# Mutating a nanobody against a LAGLIDADG homing endonuclease domain

A largely polar surface is difficult to bind, because every group that a binder buries must give up water and find a new partner. The site considered here, on a homing endonuclease LAGLIDADG domain-containing protein, is such a surface: helices and loops rich in amides and charged side chains, with exposed backbone and scattered hydrophobic residues.

Target sequence: MRVSVSRIKIVIFCNEKLGLKTGNKVKQQVDIPNWIKGNLEFEKACMRGLMDTDGCVFHECHNIKGKKYCYPRLSFVTASIPLRNSVVGILQKLHLNPKIRGTNQRYVQIEEKEKIKEYFKLIGSSNPKHLNKLNF

Starting nanobody: QVQLVESGGGLVQAGGTLKLSCAASGSISSFYWVAWYRQAPGKQRELVASIYDNGGTDYADSVKGRFTISKDNAENTLYLRMNSLKPEDTAVYYCKALEISYDTYYNYWGQGTQVTVSS

Computed backbone of the complex, before any changes:
């Protein structure tokens, strides 16, 4: 039996139910529903919804011997460890080399420019802030 | 340190069936997911199928309806049953396991097993 679900409806669901604005409290420990897990297209749509709300694309800059070096970062943050692990799992399946970051281990980041480009090819974005950063 | 060893590859005629096995040296039920990947000559390694600890499965579009991933927690073995094989399924098939801890994650790969499908 095949369940047919619109990608846009999954994006909206994940944006509205799992995003930071819905109160992802530490004690809630929300995660992606089981019917999304193990379906790669549903997982991609979910990842898009999560990043559209709770993600950030930015440049991290360092000064080394008087020269400024700036590197793009794609970052997702959550207080929910189960959700963080699901994001790591999705990005790992897609060869996007995610890193767990932050003093509280709540950030998942893609830190390689080519992997960030591949993320947007595979997942996409509806967030104007993220789209504006794609020109690096 | 977990080791993964694939077996069951070989030469088969188009339309044929093979069953790949991946034996784990540790408990397969402790992984976040386990998966089969494949790499044809000159191409990137691609996901073929994955199975989560909770039993959820996913398949690449090119293999849906023909391949079945499964695992046996008691035998610590991951399987890929491949039916209706086509020449384009020719590749080295790799087993992968993902383990996630609080502050990091680990990838474990097998050495691969060759599958060759003749026309």
């Amino acid at each position: 039996m095949r369940v047919s679900v619109s990608r846009i409806k999954i994006v909206i669901f994940c944006n509205e139910k799992l995003g930071l604005k819905t109160g992802n409290k530490v004690k809630q420990q929300v995660d992606i529903p089981n019917w999304i897990k193990g379906n790669l297209e549903f997982e991609k749509a979910c990842m898009r919804g999560l990043m559209d709300t709770d993600g950030c694309v930015f440049h991290e800059c360092h000064n080394i011997k008087g020269k400024k070096y700036c590197y793009p970062r794609l970052s997702f943050v959550t207080a929910s460890i189960p959700l963080r692990n699901s994001v790591v799992g999705i990005l790992q399946k897609l060869h996007l080399n995610p890193k767990i970051r932050g003093t509280n281990q709540r950030y998942v980041q893609i830190e390689e420019k080519e992997k960030i480009k591949e993320y947007f090819k595979l997942i996409g974005s509806s967030n104007p802030k993220h789209l504006n950063k794609l020109n690096f | 340190q977990v080791q993964l060893v694939e077996s069951g590859g070989g030469l088969v005629q188009a339309g044929g069936t093979l069953k790949l096995s991946c034996a784990a040296s540790g408990s397969i039920s402790s992984f976040y997911w386990v998966a089969w990947y494949r790499q044809a000559p000159g191409k990137q390694r691609e996901l073929v199928a994955s199975i989560y600890d909770n039993g959820g499965t996913d398949y690449a579009d090119s293999v849906k309806g023909r391949f079945t991933i499964s695992k046996d927690n008691a035998e610590n073995t991951l399987y890929l049953r491949m039916n209706s094989l086509k020449p384009e399924d020719t590749a080295v098939y790799y087993c992968k396991a993902l383990e996630i801890s609080y502050d990091t994650y680990y990838n474990y790969w097998g050495q691969g097993t060759q599958v060759t499908v003749s026309s």

All structures and outcomes below are unverified predictions from a structural model. Residues are numbered sequentially along each chain, without an antibody numbering scheme. Mutations always belong to the binder, and each mutant is made from and compared with the baseline, the best design so far.

## 1. W33Q+D58N+Y105I

Following W33Q+D58N+Y105I, the binder is predicted to bind the target much less tightly. In the baseline, W33 in CDR1 and Y105 in CDR3 both pack on target Q92 and hydrogen-bond to the target backbone, at G89 and P98 respectively. D58 in CDR2 lies against the target's G38–L40 stretch. The mutant has no reliable pose; losing both aromatic rings is a plausible cause.

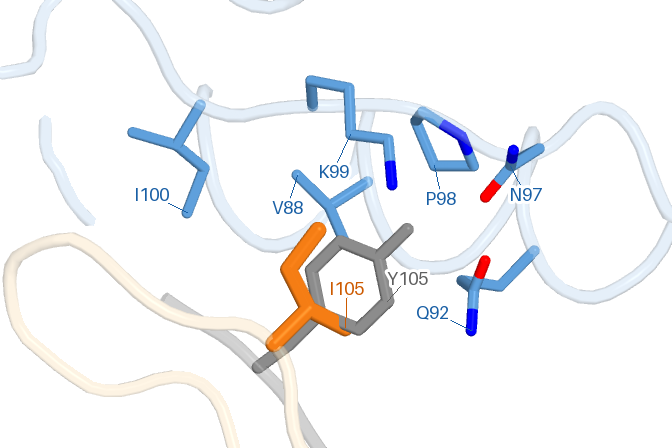
Y105I beside target V88, Q92 and P98, with the old side chain gray, the new one orange and target residues blue. The close-ups each come from a single predicted structure, whose polar contacts are dashed; the text goes by what most predictions agree on, which may be fewer bonds.

## 2. D58Y+N107H

Carrying D58Y+N107H, the binder is expected to attach far less firmly. Binder D58 hydrogen-bonds to the backbone of target L40, and N107 in CDR3 to target Q92. Each compact polar side chain gives way to a ring that may not fit, although the model settles on no arrangement in which to check this.

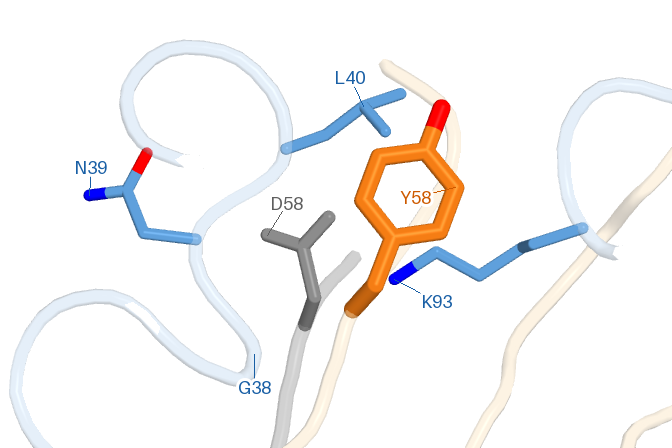
D58Y near target G38, N39, L40 and K93.

## 3. N54S+K96Y+Y102K

With N54S+K96Y+Y102K, the binder is modelled to bind worse than the baseline. The shorter S54 in CDR2 loses the hydrogen bond to target N34, and Y96 in CDR3 loses that to target Q92. K102 keeps its backbone bond to target R84 but no longer packs on Q105. Binder D58 gains a salt bridge with target K93, yet W33 and Y37 lose their bonds to the target backbone, suggesting that the disturbance spreads.

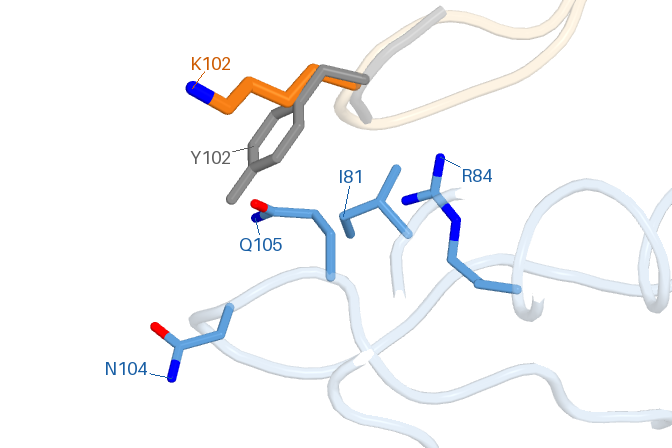
Y102K near target I81, R84, N104 and Q105.

## 4. D58T+L98H

Following D58T+L98H, predicted binding is far weaker, and the binder's position becomes uncertain. Threonine is branched and lacks the carboxylate that D58 presents near target L40. Histidine puts a polar ring where L98 in CDR3 packs against target Q92. Either change could be responsible.

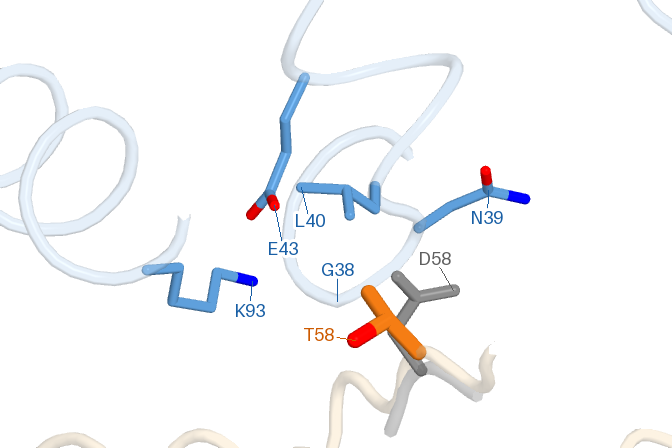
D58T near target G38, N39, L40 and K93, with the mutant laid onto the baseline pose.

## 5. S50L+I100S

Carrying S50L+I100S, the binder should, by the model, attach much less firmly. S50 in CDR2 only grazes target K93, while the binder's I100 in CDR3 packs on target N85 and V88. No dependable complex emerges. Leucine may crowd the lysine, and serine offers little hydrophobic surface to the valine.

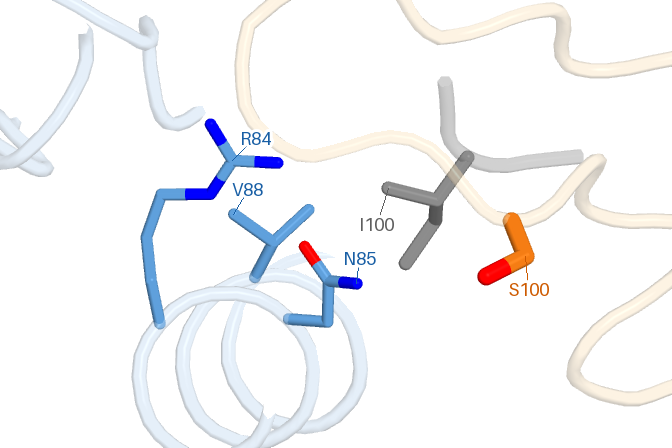
Binder I100S near target R84, N85 and V88, superimposed on the baseline pose.

## 6. W33Y+S101Y+D103E

With W33Y+S101Y+D103E, the binder is computed to bind far worse than the baseline. Tyrosine lacks the indole NH with which W33 can bond to the backbone of target G89. In CDR3, S101, whose backbone bonds to target R84, becomes much bulkier, and D103, resting on target Q105, grows longer. The pose is too uncertain to show which matters.

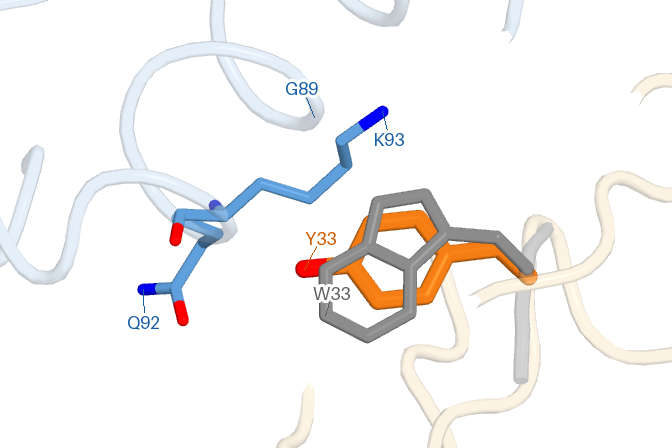
W33Y beside target G89, Q92 and K93.

## 7. D58T+Y105M+N107S

Following D58T+Y105M+N107S, the binder is predicted to bind much less tightly and cannot be placed reliably. Binder Y105 packs on target V88, Q92 and P98 and hydrogen-bonds to the latter two. Methionine can supply hydrophobic contact but has no hydroxyl. Serine may also fall short of target Q92, which N107 reaches, while threonine again removes the carboxylate of D58.

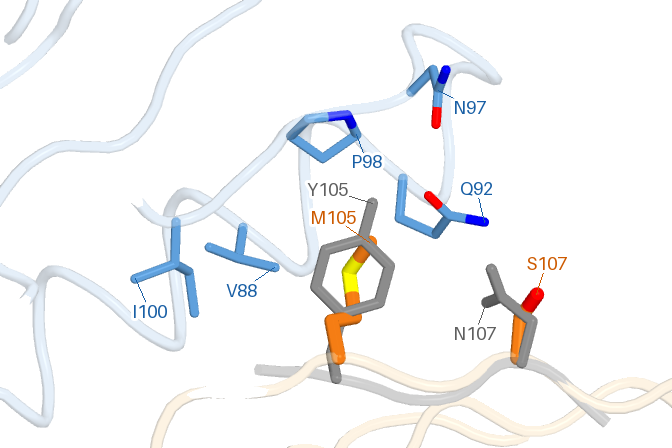
Y105M and N107S near target V88, Q92 and P98.

## 8. E99R+S101T

Carrying E99R+S101T, the binder is expected to attach more firmly. Position 99 in CDR3 makes no steady target contact as either glutamate or arginine, and T101 keeps the backbone bond to target R84. Neighbouring Y102 gains a hydrogen bond to target Q105. The effect thus seems indirect, perhaps through the shape or charge of the loop. This mutant becomes the baseline.

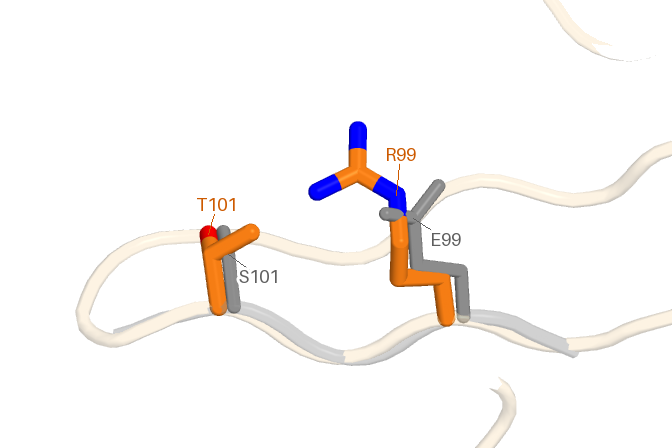
S101T and E99R, with no target residue close enough to be drawn.

## 9. D53N+T104D

With D53N+T104D, the binder is modelled to bind better than the baseline. Position 53 in CDR2 has no steady contact before or after, and position 104 in CDR3 only brushes the target's I100 in both forms. Binder Y102 even loses its hydrogen bond to target Q105. The contacts do not explain the gain, but both mutations are carried forward.

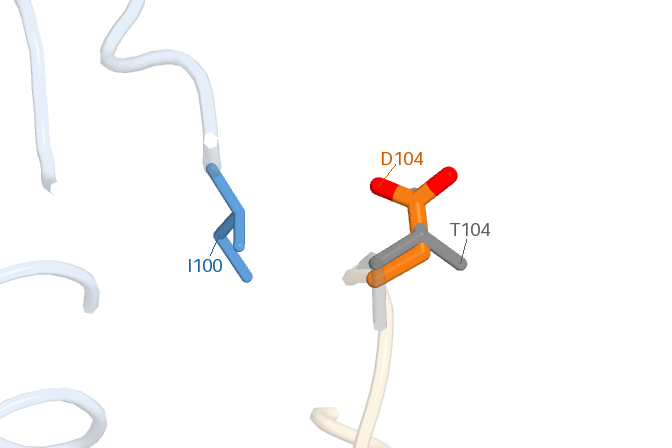
T104D beside the target's I100.

## 10. W33Y+Y102S+D103Y

Following W33Y+Y102S+D103Y, the binder is predicted to bind far less tightly. Y33 still lies on target G89 and K93, but loses its packing on Q92 and bonds to the backbone of K93 instead of G89. S102 keeps the backbone bond to target R84 but gives up packing on I81 and Q105, while Y103 packs on Q105 as the aspartate did. Binder Y32 and R45 also lose contacts. The smaller side chains at 33 and 102 probably cover the surface less well.

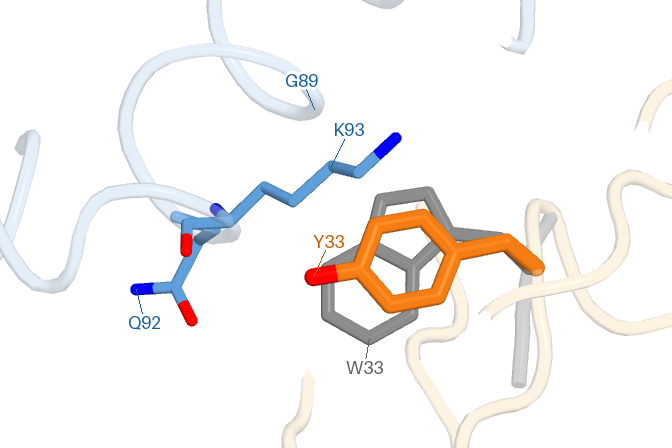
W33Y against target G89, Q92 and K93.

## 11. Y52G+L98K+Y102W

Carrying Y52G+L98K+Y102W, the binder is expected to attach far less firmly, with no well-defined pose. Glycine removes all of the Y52 side chain, which in CDR2 packs on target K37, E43 and K93 and hydrogen-bonds to E43 and K93. That loss seems substantial, but lysine also brings a charge to the packing against target Q92, and tryptophan enlarges the ring beside target I81.

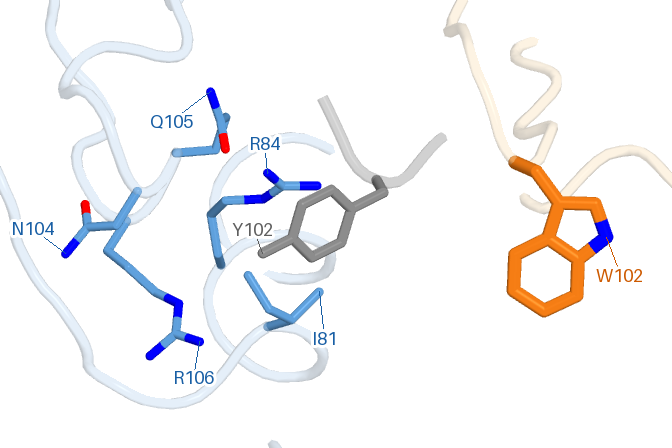
Y102W near target I81, R84 and Q105, overlaid on the baseline pose.

## 12. N54E+G56N+N107T

With N54E+G56N+N107T, the binder is computed to bind better than the baseline. E54 exchanges a hydrogen bond to target N34 for a salt bridge with K37. Where G56 scarcely met target G38, N56 bonds to the backbone of N34 and K37. T107 packs on target Q92 instead of hydrogen-bonding to it, and binder K96 gains a bond to that residue's backbone.

Binder Y32 and Y52 lose contact with target K37, and R45 its bond to target H95. The new polar pairings plausibly outweigh these losses, and all three mutations enter the baseline.

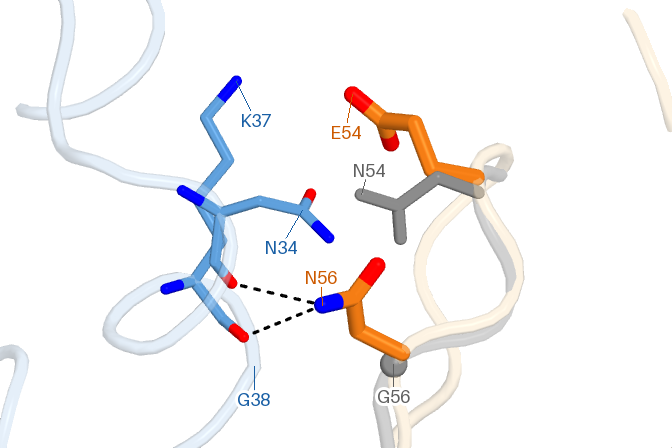
G56N and N54E beside target N34, K37 and G38.

## 13. T57L+D103P

Following T57L+D103P, the binder is predicted to bind much less tightly. T57 in CDR2 only skims target G38, and D103 the target's I100 and Q105, so lost contacts hardly explain why no reliable pose remains. Proline restricts the backbone and may distort CDR3, although the leucine could also contribute.

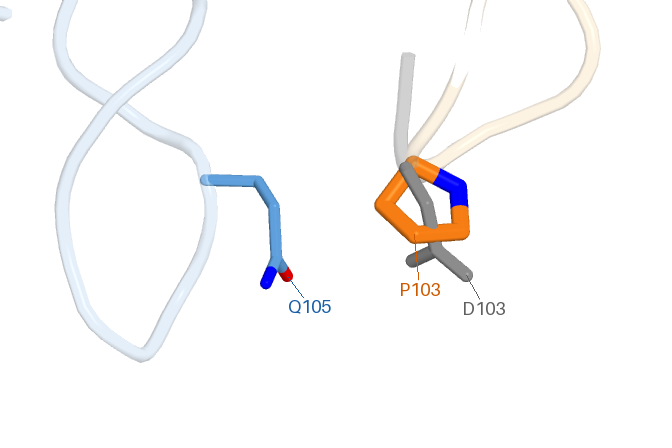
D103P near target Q105, with the mutant placed on the baseline pose.

## 14. N56Y+D58N

Carrying N56Y+D58N, the binder is expected to attach with about equal firmness. Y56 gives up the bonds to the target backbone, but packs on N34 and K37 and hydrogen-bonds to N34. N58 trades the backbone of target L40 for that of K37, packs on L40 and bonds to K93. Binder S50 and Y52 also gain contacts. One network apparently substitutes for another, and the baseline is retained.

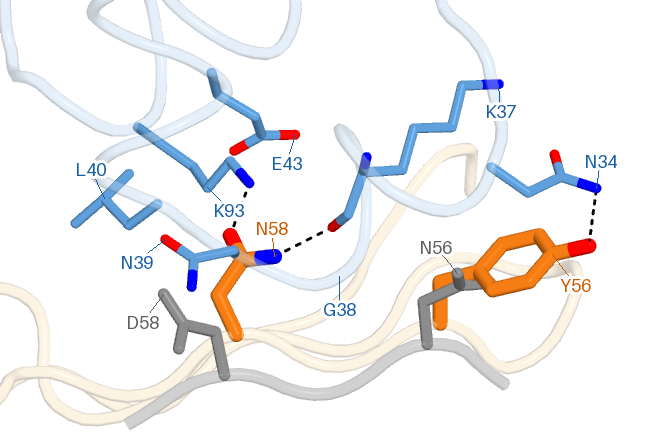
D58N and N56Y among target N34, K37, L40 and K93.

## 15. S50D+I100G

With S50D+I100G, the binder is modelled to bind far worse than the baseline and finds no convincing pose. Aspartate might pair with target K93, which S50 hardly reaches, but burying a charge is costly. Glycine removes the binder's packing on target N85 and V88 and may loosen CDR3. As in mutant 5, the two positions change together and their effects cannot be separated.

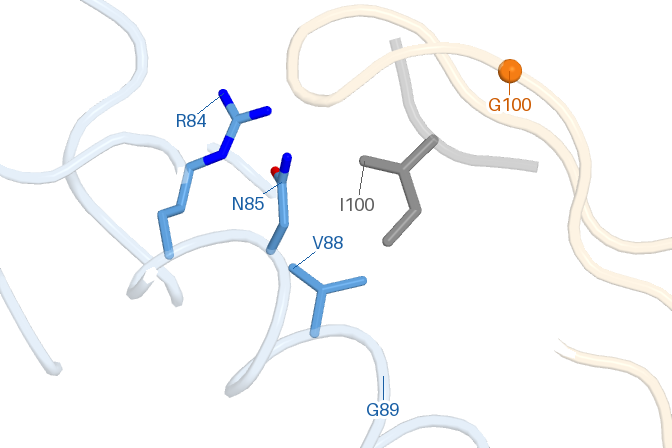
Binder I100G near target R84, N85, V88 and G89, superimposed on the baseline pose.

## The resulting design and what the site favors

The best design is mutant 12, which carries D53N+N54E+G56N+E99R+S101T+T104D+N107T. It has a confidently modelled interface and is predicted to bind far better than the starting nanobody.

Final sequence: QVQLVESGGGLVQAGGTLKLSCAASGSISSFYWVAWYRQAPGKQRELVASIYNEGNTDYADSVKGRFTISKDNAENTLYLRMNSLKPEDTAVYYCKALRITYDDYYTYWGQGTQVTVSS

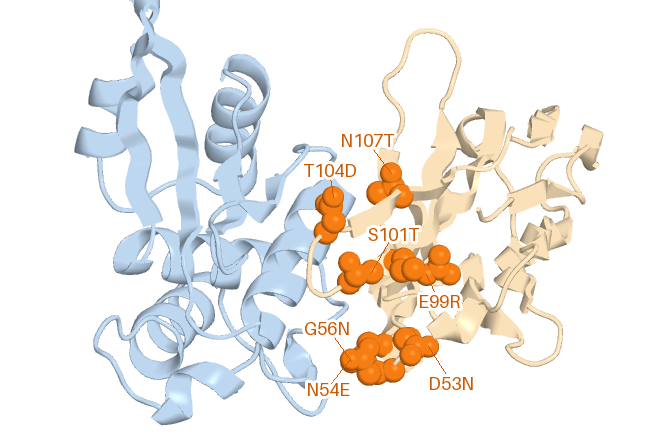
The final complex, with the target pale blue, the binder pale orange and side chains that differ from the start as orange spheres.

Because mutations are always tested in combination, preferences at single positions remain inferences. The predictions favor keeping the aromatic and aliphatic residues that cover the target from I81 to P98. Binder W33 and Y105 combine packing on target Q92 with bonds to the backbone, L98 and I100 supply hydrophobic contact, and Y102 covers target I81. K96 adds hydrogen bonding to target Q92, while framework Y37, L47 and W109, never mutated, meet target K93 and H95.

In CDR2, the predictions favor polar complementarity: Y52 bonding to target E43, a carboxylate at 54 for target K37, and an amide at 56 for the exposed backbone. Aspartate suits position 58, although N56Y+D58N is computed to serve about as well. Threonine is accommodated at 101 and 107, and CDR positions with little target contact can also matter.

The changes to avoid are those that recur or stand out in mutants with weaker predicted binding: replacing W33, Y52, L98, Y102 or Y105, shrinking the binder's I100 while enlarging S50, placing threonine or tyrosine at 58, and putting a bulky ring at 101 or proline at 103.